# A minibinder against Oenococcus acylphosphatase

The starting design is a helical minibinder of 73 residues, and its target is an acylphosphatase from Oenococcus. All structures and binding outcomes here are computational predictions, and none comes from an assay.

Target sequence: MNFIKKFKNKHVFNQESKDELPKFKNNDLVRYRIVFSGIVQHVGFRFEAEQMAVKLQLTGWVKNLANGTVEMEIQGSDKKIDSLLQYMNSLKWIEIDRMSKDPLLVLHGEKNFDVRQ

Starting binder sequence: MSVKDFIKKDKRDEDPEDQFFIILYYAELNGGKLPEELLELLKKSFEAYKKMEKVKKPAPEAEKAFLKVLKSQ

Here is the predicted structure of the unmutated complex.
Amino acid sequence: MNFIKKFKNKHVFNQESKDELPKFKNNDLVRYRIVFSGIVQHVGFRFEAEQMAVKLQLTGWVKNLANGTVEMEIQGSDKKIDSLLQYMNSLKWIEIDRMSKDPLLVLHGEKNFDVRQ
Amino acid sequence: MSVKDFIKKDKRDEDPEDQFFIILYYAELNGGKLPEELLELLKKSFEAYKKMEKVKKPAPEAEKAFLKVLKSQ
């Protein structure tokens, strides 16, 4: 499957459901620590994650670990976080073999998504 | 977004092998065409990619994709 075709479809996909609006849960933030294993370093992972996180208004950070994995903390709506993860898994040169995802406490007031060293 | 803005964002990732793949993705989104500045960066970053021997490498098609981009100019 051609990355260009798949990538273009993903860029049109970013819409939110309105069905969740009427109750007191419509702004629930979640935060995860995610560790990615596979072909994930030196293949543009951190740049692509940052671009998509900014587009989806997600906050957090991403960095390379010395053991060859990529660590991310990511915060926002669960649906948008899933969209970012699907996008990362769609990229041709990145191969995610394993992903661990652990919930964290929300960090209130976080505004940015940073690439860390 | 201009080419210069793209290059400035790319420089924040201090890994030149990342730069090679970032520019390949950009070329795929633009039908294989690159502005001259990105083409030169792609060529330079290819040398860093070639030196990437001791870490897990992407599928061997990366060099083929690079050569295809060069032919598309």

The binder's helix 2 lies along the target segment from His42 to Glu48. Binder Asp18 hydrogen-bonds to the backbone of target His42, Val43 and Gly44 and forms a salt bridge with target Arg46. On one side, binder Phe6, Lys9 and Ile22 meet target Phe47. On the other, binder Phe21, Leu24, Tyr25, Pro58, Glu61, Ala62 and Ala65 surround target Trp93.

Each design is compared with its parent, the best design up to that point.

## Helix 2 and the flanking helices

The first design combines D13Y and F21L and is expected to be a much weaker binder. It cannot be placed reliably on the target. In the parent, Asp13 has no lasting target contact, while Phe21 spans target Val43 and Trp93. Leucine may fill that space less well than an aromatic ring, but the effects of the two changes cannot be separated. Neither is kept.

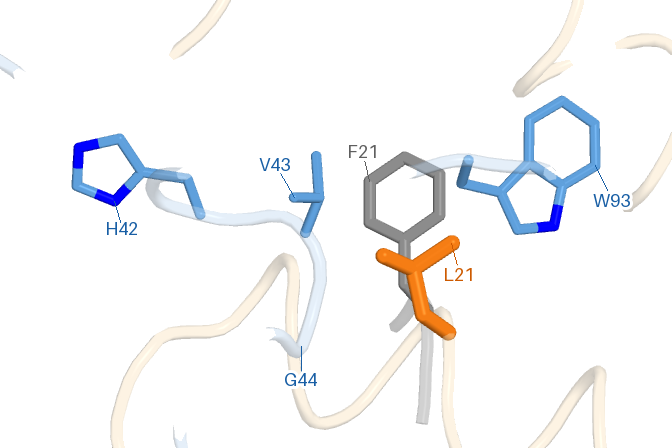
F21L overlaid on the parent's pose, with the old side chain in gray, the new one in orange, and target His42, Val43, Gly44 and Trp93 in blue. These views use one predicted model apiece and draw its polar contacts as dashes; a bond that most other predictions lack is treated as absent in the text.

E28S, in helix 2, is predicted to weaken binding greatly and is dropped. Binder Glu28 only grazes target Lys92 and Trp93, yet the serine design has no dependable binding arrangement. A negative charge near the lysine may matter, though such light contacts do not explain so large a loss.

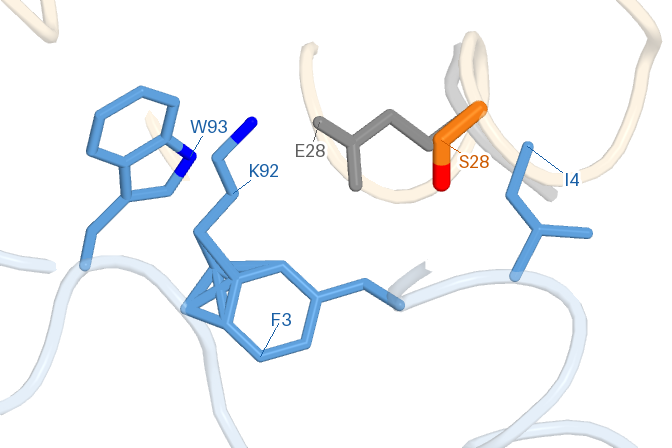
E28S overlaid on the parent's pose, with target Phe3, Ile4, Lys92 and Trp93.

K9L, in helix 1, is expected to leave affinity about the same. Leucine rests against target Phe47 as lysine does, suggesting that either hydrocarbon chain can cover the ring. The binder shifts, and its Val55 loses contact with target His42. The parent stays.

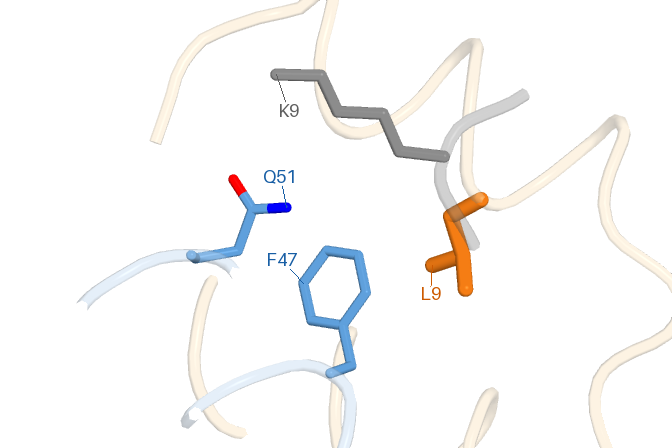
K9L with target Phe47 and Gln51.

Pairing D18R in helix 2 with E61F in helix 4 gives a large predicted loss, and no credible complex emerges. The parent's Asp18 engages the target's His42 loop and Arg46, while its Glu61 lies against target Trp93. Arginine would bring a positive charge close to target Arg46, but the new phenylalanine could also contribute. Both changes are discarded.

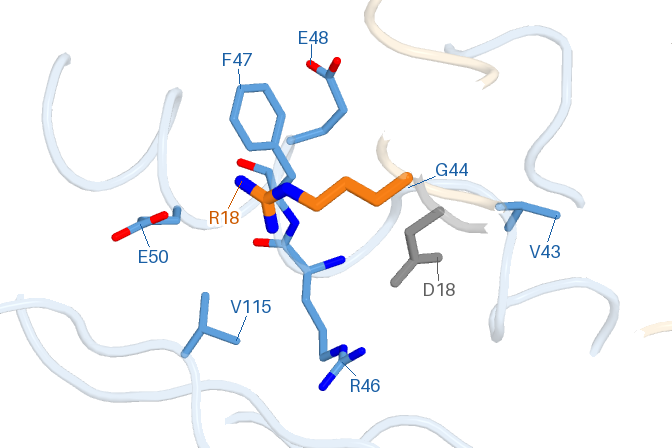
D18R overlaid on the parent's pose, with target residues including Val43, Gly44 and Arg46.

A62E, in helix 4, is expected to reduce affinity sharply and is not kept. The small alanine sits directly against target Trp93, and with glutamate the binder's placement becomes uncertain. A longer, charged side chain probably fits poorly so close to the indole ring.

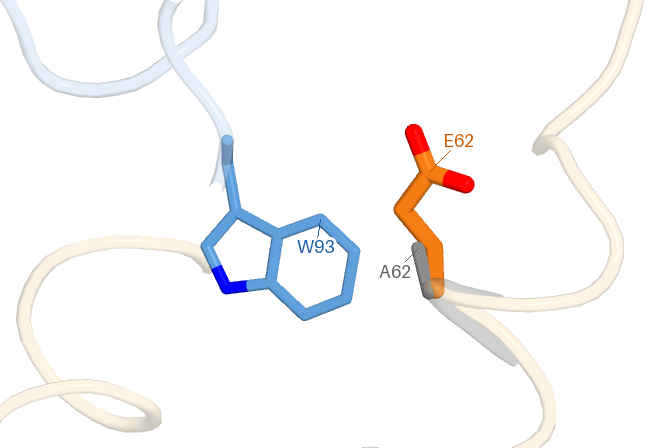
A62E overlaid on the parent's pose, with target Trp93.

The design with D18Q is expected to be a far weaker binder, and it finds no well-defined position on the target. Aspartate's short, charged side chain suits a site made of loop backbone and target Arg46. Glutamine can still form hydrogen bonds but is longer and neutral, so charge, reach or both appear to matter. Binder Asp18 stays.

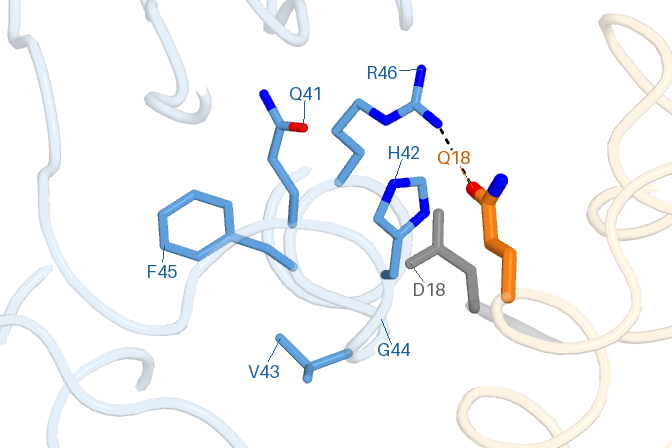
D18Q with the target segment from Gln41 to Arg46.

Together, Y25R in helix 2 and M52N in a binder loop are predicted to strengthen binding. Binder Tyr25 touches target Glu48, Leu91 and Trp93 and hydrogen-bonds to the tryptophan's backbone. Arginine gives up the tryptophan, keeps the leucine contact and forms a salt bridge with the glutamate. Binder Asp15 also gains a salt bridge to target Arg46. Binder position 52 has no steady contact before or after, so the new charge pairing is the likelier cause, although neither change is tested alone. This design becomes the parent.

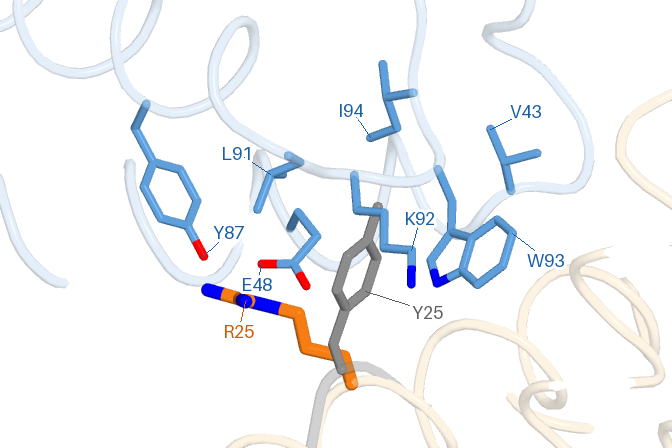
Y25R with target residues including Glu48, Tyr87, Leu91 and Trp93.

## Around target Trp93 and His42

L24Q with A62F is expected to hurt binding severely. Both of the parent's residues lean on target Trp93, and the modelled complex is too uncertain to show what their replacements do. One change makes a hydrophobic contact polar and the other adds bulk, so either could disturb the fit around the ring. Neither is carried forward.

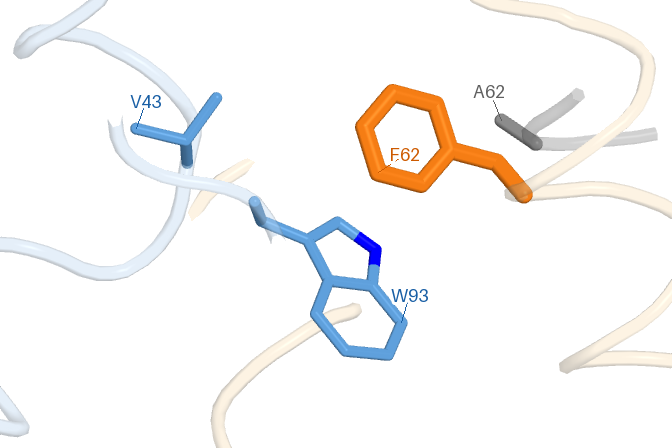
A62F with target Val43 and Trp93.

E17I, in helix 2, makes little predicted difference. Isoleucine touches target His42 just as glutamate does, so that contact does not seem to need a negative charge. The salt bridge from binder Asp15 to target Arg46 disappears without an evident net cost. The parent keeps Glu17.

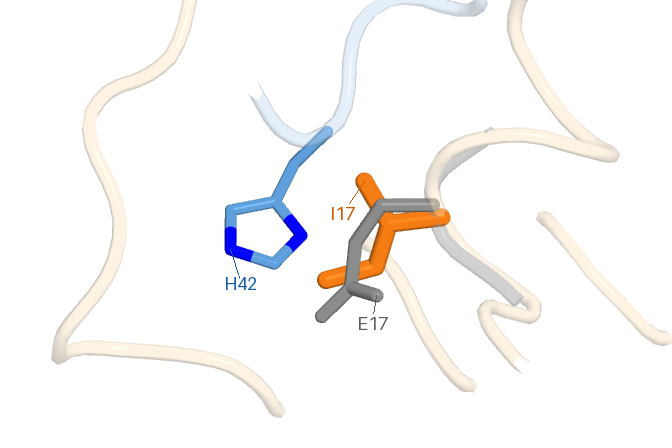
E17I with target His42.

A62F alone is predicted to weaken binding and is set aside. Unlike alanine, phenylalanine holds no stable contact with target Trp93 or any other target residue. The binder moves, and its Ile22 parts from target Gly44, as might happen if the ring has too little room. The loss is smaller than with L24Q included, suggesting that L24Q adds a cost in that pair.

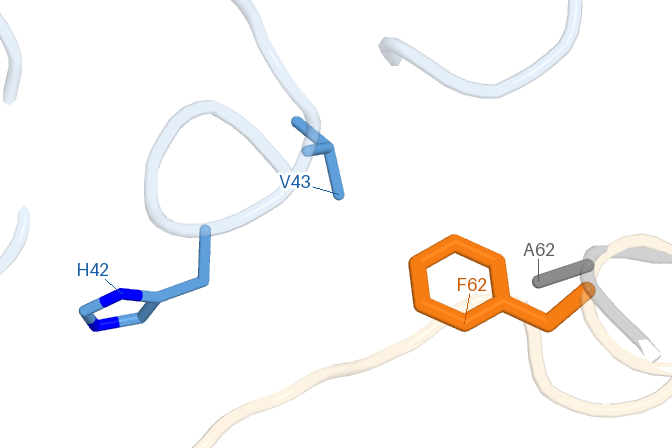
A62F with target His42 and Val43, with the parent overlaid on the new pose.

Combining E17K and L24T in helix 2 is expected to reduce affinity greatly. Binder Lys17 still meets target His42, but Thr24 loses the leucine's contact with target Trp93. The binder shifts, separating its Met1 from target Phe47 and its Ile22 from target Gly44. Poorer coverage of the tryptophan is a plausible cause, though the charge reversal may share the blame. Both changes are dropped.

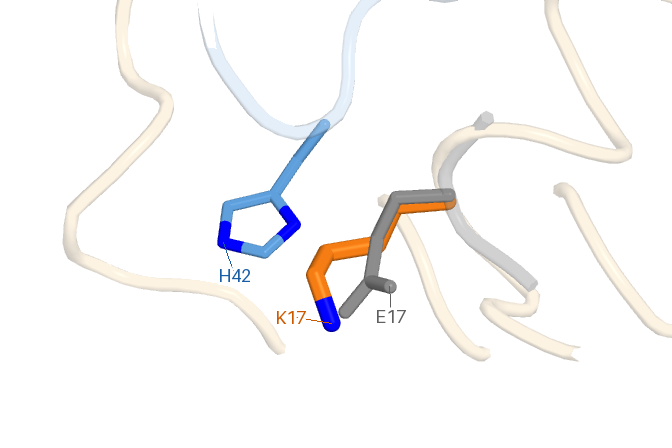
E17K with target His42.

With K57T, in the loop before helix 4, predicted binding is essentially unchanged. Lysine brushes target Ile39, and threonine comes only lightly against target Ile39 and Val43, consistent with a peripheral position. Salt bridges from binder Lys9 to target Glu50 and from binder Asp15 to target Arg46 are lost. The parent is retained.

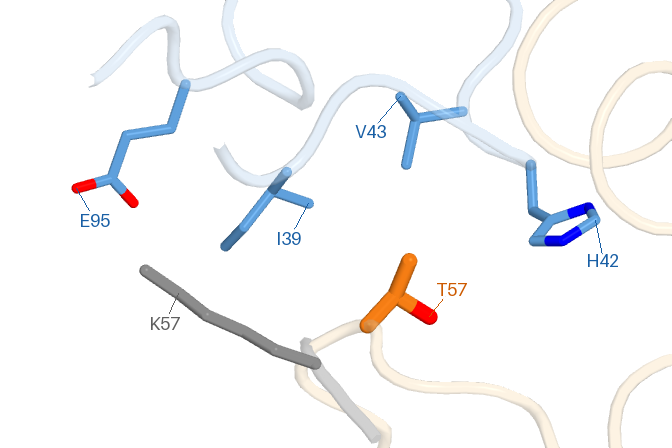
K57T with target Ile39, His42, Val43 and Glu95.

A62Y brings a predicted loss and is not adopted. Tyrosine maintains contact with target Trp93 and binder Phe21 gains one with target His42, but binder Ile22 again leaves target Gly44. Glutamate, phenylalanine and tyrosine all fare worse than alanine here, which points to limited space beside the tryptophan.

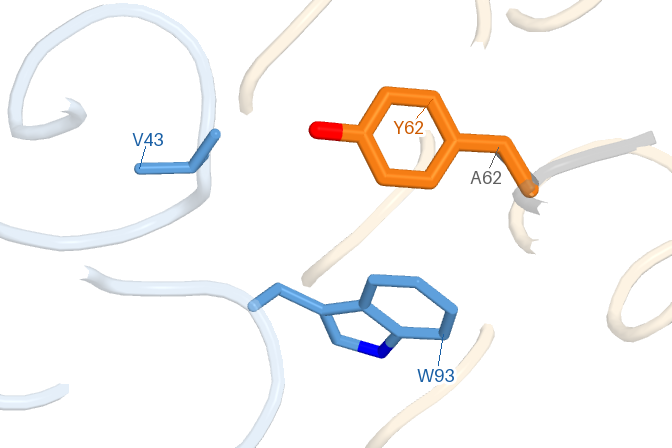
A62Y with target Val43 and Trp93.

## The target's Phe47 face and the interface rim

E14F, in the loop between helices 1 and 2, is expected to enhance affinity greatly. Glutamate has no persistent partner on the target, whereas phenylalanine nestles against target Arg46, Phe47 and Val115. The ring probably extends the buried surface, since it suits aromatic and aliphatic neighbours as well as the flat face of an arginine. The gain comes despite the loss of binder Asp15's salt bridge to target Arg46. This design is the new parent.

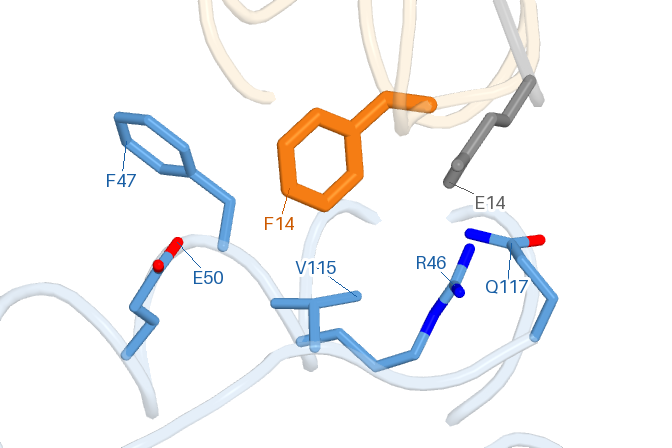
E14F with target Arg46, Phe47, Glu50, Val115 and Gln117.

The design carrying K9Y in helix 1 and I22V in helix 2 is expected to be a weaker binder. Lys9 has no steady target contact in this parent, and tyrosine adds one with target Phe47. Valine touches target Gly44 and Phe47 as isoleucine does. The contacts therefore do not explain the loss. Valine is smaller and less suited to a helix, but either change could be responsible, and neither is kept.

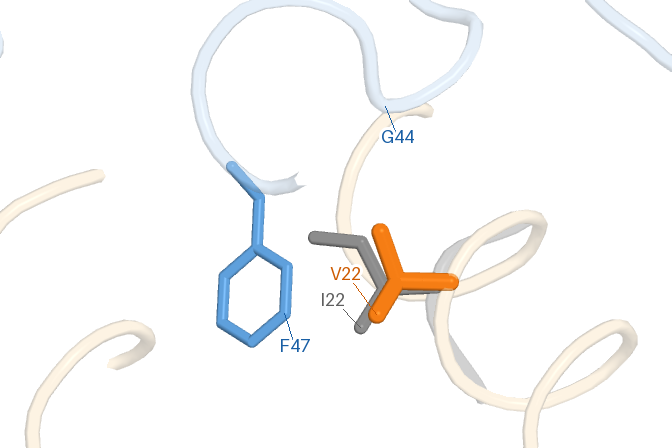
I22V with target Gly44 and Phe47.

A59N in a binder loop and S72N in helix 4 are together predicted to have no appreciable effect. Neither original residue engages the target consistently. Binder Asn59 only skims target Trp93 and binder Asn72 stays unengaged, so the interface gains little. The parent stands.

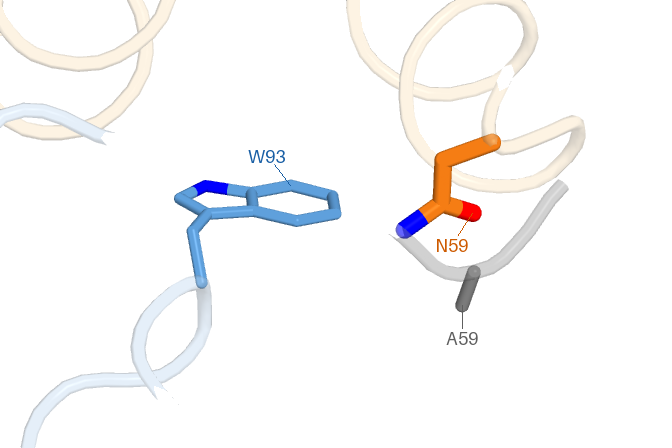
A59N with target Trp93, with the parent overlaid on the new pose.

D10L, in helix 1, is expected to help binding. Aspartate makes no sustained target contact, while leucine joins the binder's Phe6, Phe14 and Ile22 around target Phe47. Replacing a carboxylate with a hydrocarbon probably buries that ring more fully. The change is kept.

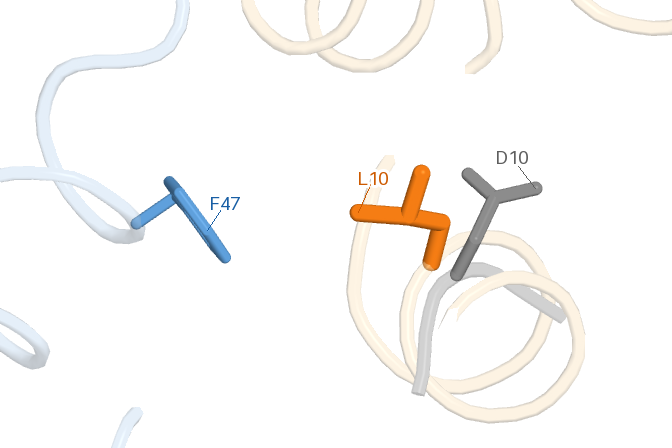
D10L with target Phe47.

## The whole interface

The best design carries D10L, E14F, Y25R and M52N. It is expected to be a much stronger binder than the starting design, and its interface is modelled with confidence.

Final binder sequence: MSVKDFIKKLKRDFDPEDQFFIILRYAELNGGKLPEELLELLKKSFEAYKKNEKVKKPAPEAEKAFLKVLKSQ

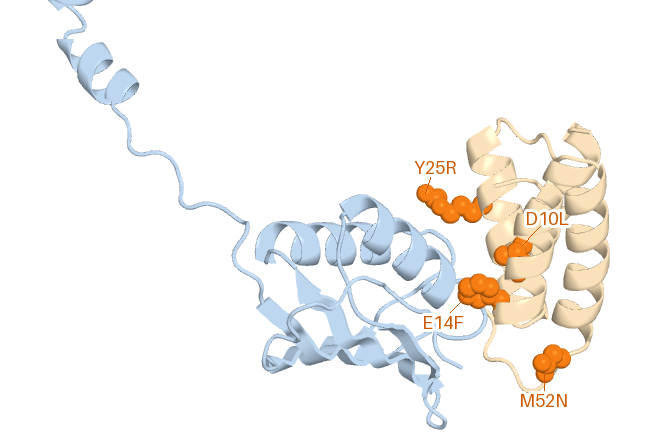
The final complex, with the target in pale blue, the binder in pale orange and the side chains that differ from the start as orange spheres.

The predictions favor a polar anchor between two largely hydrophobic patches. The anchor is binder Asp18, whose short acidic side chain engages the backbone of target His42 to Gly44 and pairs with target Arg46. Around target Phe47, they favor broad nonpolar coverage from binder Phe6, Leu10, Phe14 and Ile22, with the ring at position 14 giving the largest predicted gain. Around target Trp93, they favor hydrophobic Phe21 and Leu24 on the binder, although these are changed only in pairs, and a small alanine at position 62.

At binder position 25, the predictions appear to prefer arginine, which in the final model pairs with target Glu48, hydrogen-bonds to target Tyr87 and lies against target Leu91. The changes K9L, E17I, K57T and the A59N and S72N pair are tolerated without a predicted benefit.

On the binder, the predictions argue against neutralizing or reversing the charge of Asp18, putting bulk or charge at position 62, and trimming the hydrophobic side chains that cover target Trp93. They also favor keeping binder Glu28, a reminder that a residue with little direct contact is not always free to change.